# Replacements in a minibinder against a CXXX repeat peptide modification system protein

Target, from Ruminiclostridium herbifermentans (possibly a single domain): MKEFIGKVTEEEKNEMLNLHKKKMGLEELPSRLDSIGLSDITKNIVLEKIILESQKVKADVQAWWNRMFEKYNWKKEEGKACHINFETREIFFD

Starting binder, 85 residues: NDDEERFRFYANFRPLSELVSEAIQSEFERLVRAAEARIERLRRRNGAVPFAEEEEIFERVVDALEDFVVEMYDRLEERYRRARR

In silico complex, binder last:
Amino acid sequence: MKEFIGKVTEEEKNEMLNLHKKKMGLEELPSRLDSIGLSDITKNIVLEKIILESQKVKADVQAWWNRMFEKYNWKKEEGKACHINFETREIFFD
Amino acid sequence: NDDEERFRFYANFRPLSELVSEAIQSEFERLVRAAEARIERLRRRNGAVPFAEEEEIFERVVDALEDFVVEMYDRLEERYRRARR
Repeated sequence: MKEFIGKVTEEEKNEMLNLHKKKMGLEELPSRLDSIGLSDITKNIVLEKIILESQKVKADVQAWWNRMFEKYNWKKEEGKACHINFETREIFFD
Repeated sequence: NDDEERFRFYANFRPLSELVSEAIQSEFERLVRAAEARIERLRRRNGAVPFAEEEEIFERVVDALEDFVVEMYDRLEERYRRARR
């Protein structure tokens, strides 16, 4: 059952939406790597970079949540995941 | 949740989602070929290309592709908004 917590601004929503787009994009790349015709060394360079960028996106997502909880003074609930509705900018625990 | 609803729309609008996937593949290939061409030019000019320089060139491919993918999803989102009007 979703528990409504609050709402973020359009700019804040767009920040998280942009991070989500980066996440989806990076997720598409490893499966395409084998079809490009790269040497093993070059494949490793590219894959390591994809992993680093994915880690950066994950950290940026966490930093975004930290900023929202701090800004809006929401109470964290252990064991519940936090979600955003990108159409309404509403935040829920689930 | 809202993340699933948004990207479920993109998936359910399959022709657009497939075009984004095809564009990603084409751009990836294009950027890799350009990086290879740049390395070959540097090799001809300098005799060799240090591994660190080759590494940086291919890391920039990933950076550019990441930006490209975000742009493609921006376009898909805009089409989604127009279709809802």

The site was mostly helical. Target L29, L33, I36, I45, V46 and I50 formed a hydrophobic patch, with charged K21, R32, K49 and E53 around it. The binder met this surface with two helices, preceded by an N-terminal loop.

Every structure and binding verdict here came from computation, not experiment. Each mutant was built from and compared with the reference, the best design so far, initially the starting binder. Replacements always refer to the binder.

## 1. R6->G + V62->F + D63->Q

Binder R6 had no steady contact, V62 lay against target V46, K49 and I50, and D63 formed a salt bridge with target K49.

Predicted affinity stayed about level with the reference. F62 kept the valine's partners, and G6 grazed target F86. Q63 gave up the bridge but also removed a negative charge near target E53, effects that may have cancelled.

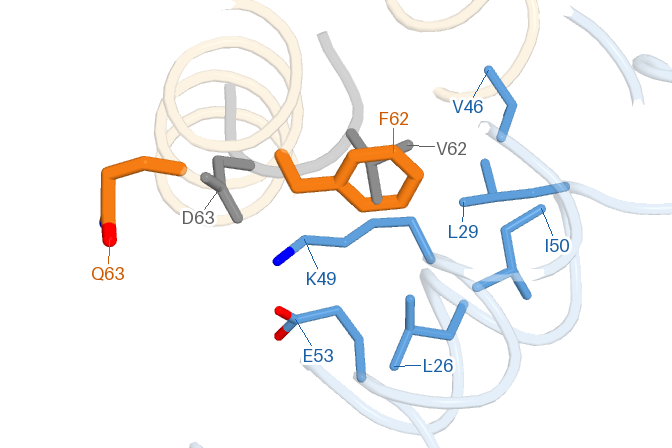
V62->F and D63->Q near target V46, K49, I50 and E53, with old side chains gray, new ones orange and target residues blue. Each close-up shows one of several predicted models, with close polar atoms joined by dashes; the discussion ignores those that don't recur across predictions.

## 2. D2->E + E29->K + F58->Y

Binder D2 touched target F86, E29 rested on target I36, and F58 covered target T42 and V46.

Modelled binding was essentially unaffected. E2 had no steady partner and K29 only brushed target I36. Y58 kept both contacts, suggesting room for a hydroxyl on the ring.

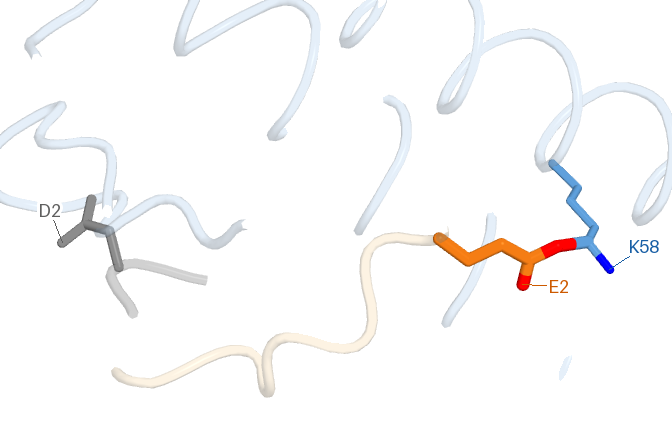
D2->E with target K58, the old binder overlaid on the new pose.

## 3. F51->M + F58->T + E77->F

Binder F51 touched target I41 and I45, F58 sat on target T42 and V46, and E77 paired with target K21.

This mutant was predicted to be a much weaker binder. M51 made no steady contact, T58 reached only target I45, and F77 lay against target L17 and K21 without a salt bridge. Reduced hydrophobic cover and the lost charge pair could both have contributed.

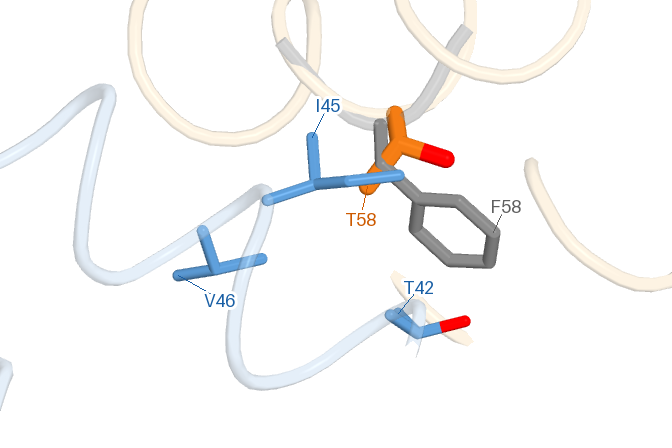
F58->T beside target T42, I45 and V46.

## 4. D3->M + F58->L

Binder D3 had no steady partner, while F58 contacted target T42 and V46.

The computed effect on binding was neutral. M3 stayed free, and L58 settled on target T42 and I45. A sizeable aliphatic side chain apparently could stand in for the ring.

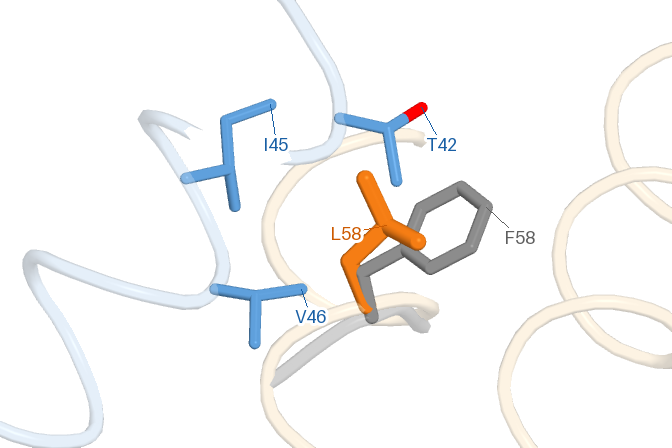
F58->L beside target T42, I45 and V46.

## 5. N1->S + Y73->K

Binder N1 skimmed target H83, and Y73 lay along target K21 and M24.

My read of the prediction was a large loss in affinity. The complex could not be placed reliably, so new contacts were unknown. Trading a ring for a positive charge beside target K21 was a plausible cause, though untested alone.

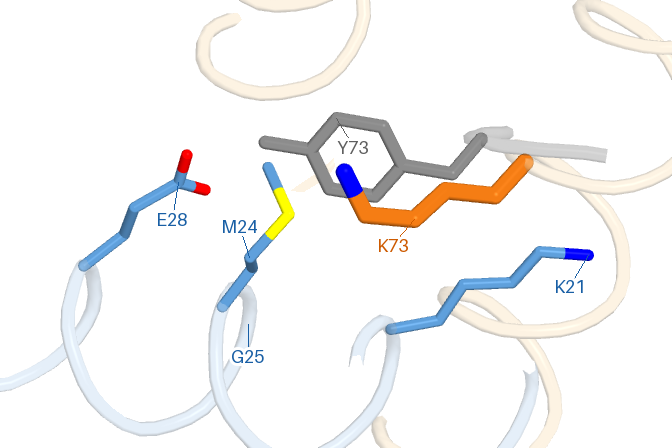
Y73->K with target K21, M24, G25 and E28.

## 6. E55->D + Y73->F

Binder E55 touched target I45 and sat near the like-charged E48; Y73 contacted target K21 and M24.

The computed call on binding was strongly unfavorable. Yet D55 gained a salt bridge to target K49, and F73 kept the tyrosine's partners. Binder F51 lost target I45 and V32 lost target I36, but the contacts did not clearly explain so large a drop.

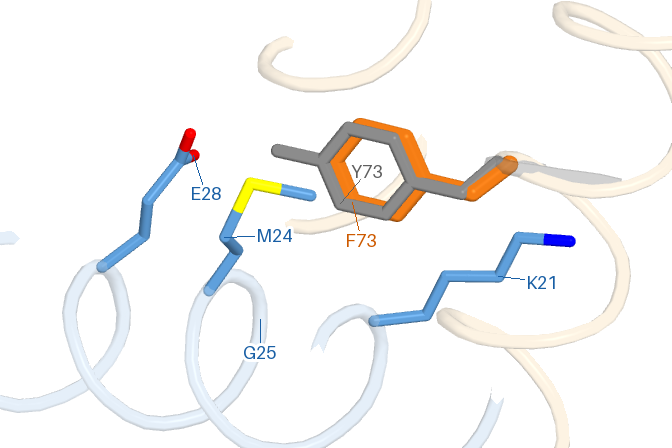
Y73->F with target K21, M24, G25 and E28.

## 7. F7->I + F28->I + F58->N

Binder F7 had no steady contact. F28 nestled among target L29, R32, L33 and I36, and F58 covered target T42 and V46.

Predicted affinity sank far below the reference. In a shifted pose, I28 kept only target L29 and R32, N58 moved to target I45 and K49, and I7 met target W65. Removing both rings probably left the hydrophobic patch poorly filled.

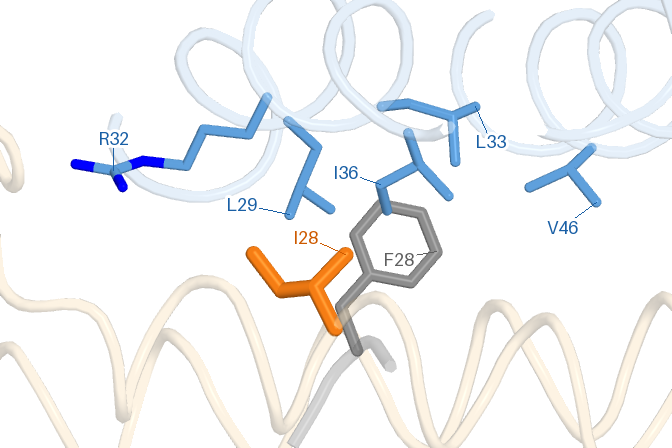
F28->I among target L29, R32, L33, I36 and V46.

## 8. V20->A + Q25->L + S26->G

Binder V20 and S26 had no steady target contacts. Q25 lay against target R32 and hydrogen-bonded to it and to target S35.

Modelled interaction with the target was heavily disfavored. The pose moved, and L25 touched target R32 without the hydrogen bonds. A20 and G26 made no steady contacts, but a smaller side chain and a flexible glycine may have destabilized the first helix.

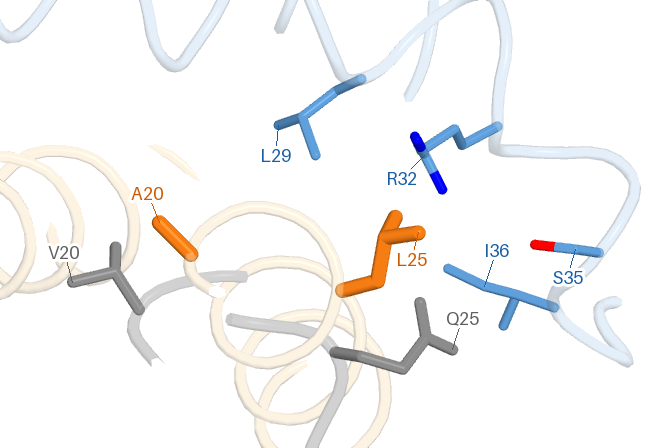
Q25->L and V20->A with target L29, R32, S35 and I36.

## 9. F7->L + R84->V

Binder F7 had no steady partner, and R84 only grazed target E87.

The mutant was predicted to bind about as well as the reference. Neither new residue made a steady contact, consistent with both positions being peripheral.

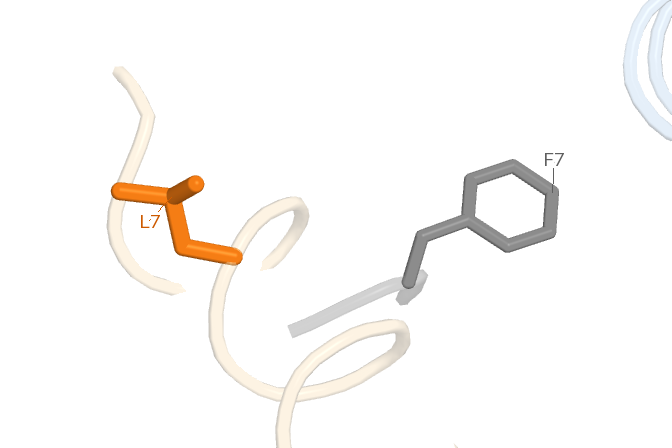
F7->L, with the old binder overlaid on the new pose and no target residue close enough to draw.

## 10. V70->Q + E77->Y

Binder V70 rested on target K21 and K22, and E77 formed a salt bridge with that K21.

The predicted effect on binding was severely detrimental. Q70 kept both neighbors, but Y77 merely brushed target F86 and E87, and binder Y73 lost target K21. As in mutant 3, an aromatic at 77 removed the bridge, hinting that the acid mattered, although neither mutant isolated it.

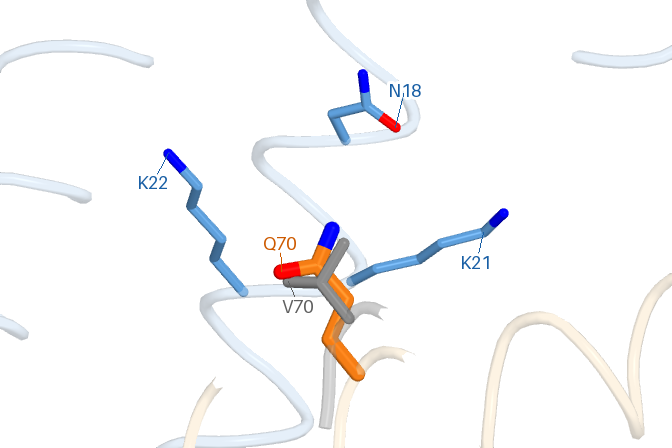
V70->Q near target N18, K21 and K22.

## 11. Q25->L + E36->V + D63->L

Binder Q25 hydrogen-bonded to target R32 and S35, E36 skimmed target G37 and L38, and D63 paired with target K49 while close to E53.

I read the prediction as a gain in affinity, and this mutant became the reference. The pose shifted, with L25 against target E28, L29 and R32, and binder F28 reaching target I50. V36 grazed target L38 and T42, and L63 grazed target E53.

Broader hydrophobic packing and less charge repulsion may have helped. Because L25 also appeared in mutant 8, its value seemed to depend on the accompanying replacements.

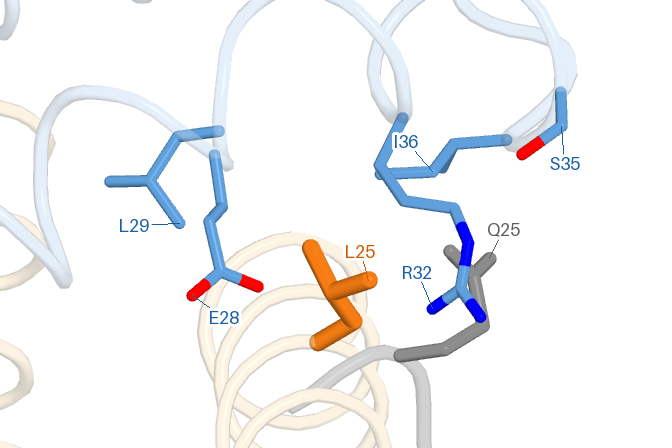
Q25->L with target E28, L29, R32, S35 and I36.

## 12. F9->Q + S21->R + E66->R

In the new reference, binder F9 had no steady contact, S21 hydrogen-bonded to target E28, and E66 touched target K22 and the like-charged E53.

The computed call on binding was neutral. The pose moved and Q9 stayed free. R21 formed a salt bridge with target E28, and R66 with target E53. However, R66 also sat near target K22 and K56, perhaps exchanging one repulsion for another.

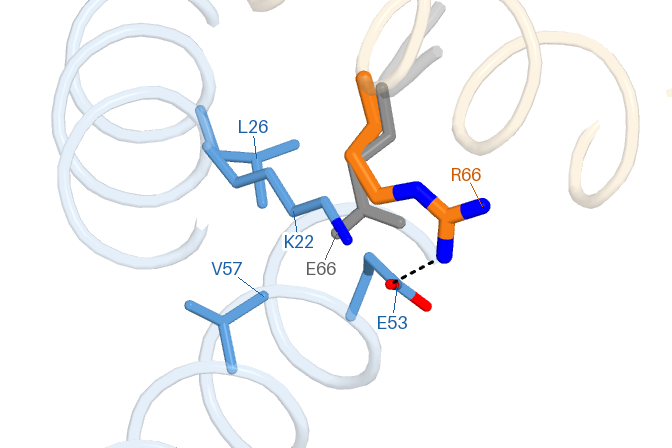
E66->R with target K22, L26, E53 and V57.

## 13. E54->I + E66->R

Binder E54 brushed target I45, and E66 contacted target K22 and E53.

Predicted affinity fell below the reference. I54 still only brushed target I45, while R66 again bridged to target E53 near the two lysines. The difference from mutant 12 could have reflected I54 or the absence of Q9 and R21; the contacts did not settle it.

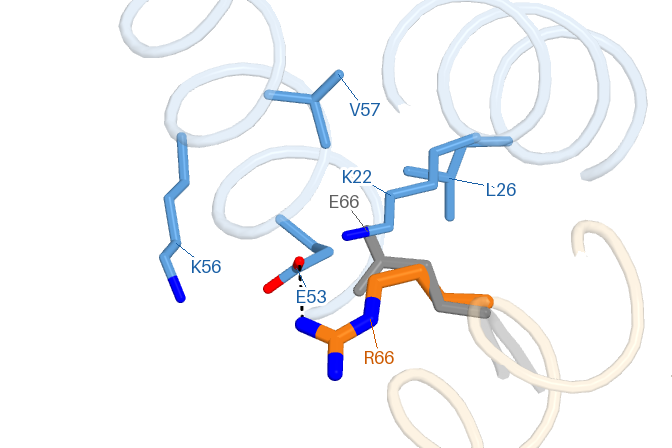
E66->R with target K22, L26, E53, K56 and V57.

## 14. R6->P + P15->E

Neither binder R6 nor P15 had a steady target contact.

Modelled binding was about unchanged. The pose shifted, but neither new residue engaged the target, which probably explained the tolerance.

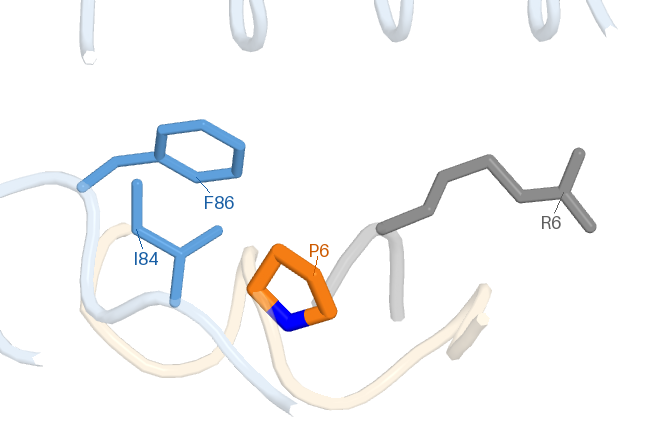
R6->P with target I84 and F86, the old binder overlaid on the new pose.

## 15. R8->T + F51->Y + E59->Q

Binder R8 had no steady partner, F51 touched target I45, and E59 lay against target K49.

The mutant was a predicted equivalent of the reference. Despite a pose shift, Y51 and Q59 kept those partners, T8 stayed free, and binder E55 gained a salt bridge to target K49. The similar shapes at 51 and 59 likely preserved packing.

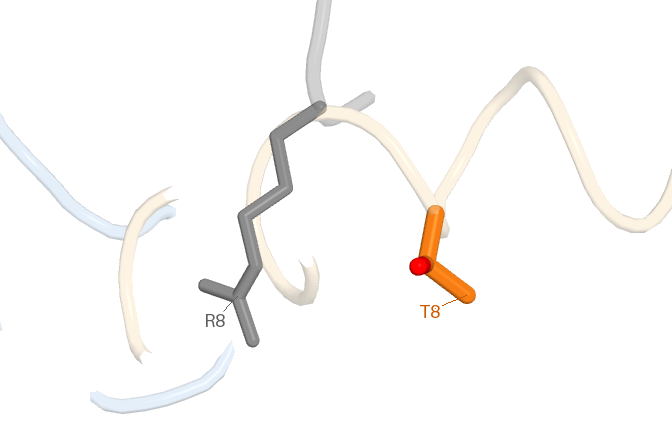
R8->T, with the old binder overlaid on the new pose and no target residue within drawing range.

## 16. L65->A + V69->I

Binder L65 rested on target L29, and V69 on target G25.

The predicted effect on binding was favorable, and this mutant became the reference. A65 hardly touched target L29, while I69 covered target G25 and L26. Binder F28 lost target I36, and E29 gained target R32. Trimming one side chain while enlarging another a helical turn away may have improved the fit, though neither was tested alone.

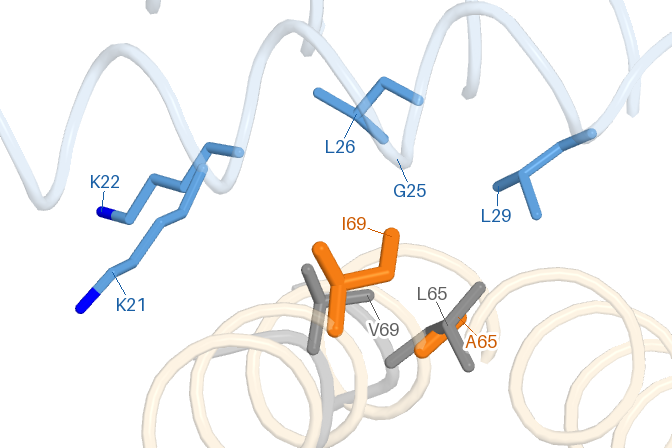
V69->I and L65->A with target K21, K22, G25, L26 and L29.

## What this target wants from a binder

The best design carried Q25->L + E36->V + D63->L + L65->A + V69->I. It had a confidently modelled interface and was predicted to bind better than the start.

Final binder: NDDEERFRFYANFRPLSELVSEAILSEFERLVRAAVARIERLRRRNGAVPFAEEEEIFERVVLAAEDFIVEMYDRLEERYRRARR

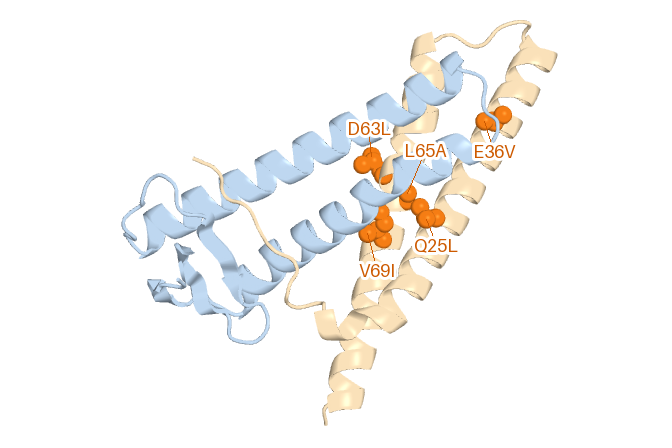
The final complex, with the target pale blue, the binder pale orange and side chains differing from the start as orange spheres.

The predictions favored a well-filled hydrophobic center. Binder F28 contacted target L29, L33, V46 and I50, flanked by L25, V32 and V62. Position 58, over target T42, I45 and V46, accepted F, Y or L, and position 51 accepted F or Y against target I45. I69 covered target G25 and L26, favored together with a small A65.

Around target K21, the predictions favored keeping binder V70, Y73 and the salt-bridging acids D74 and E77. Binder E22 and E29 paired with target R32, whereas the bridge from position 63 to target K49 was dispensable. The N-terminal loop touched the target in the final model, but its contacts varied and it tolerated many replacements.

Changes to avoid, all seen only in combination, were a smaller side chain at 28, small polar residues at 58, loss of Y73, aromatics at 77, and A20 with G26 in the first helix. New salt bridges did not by themselves signal better predicted binding.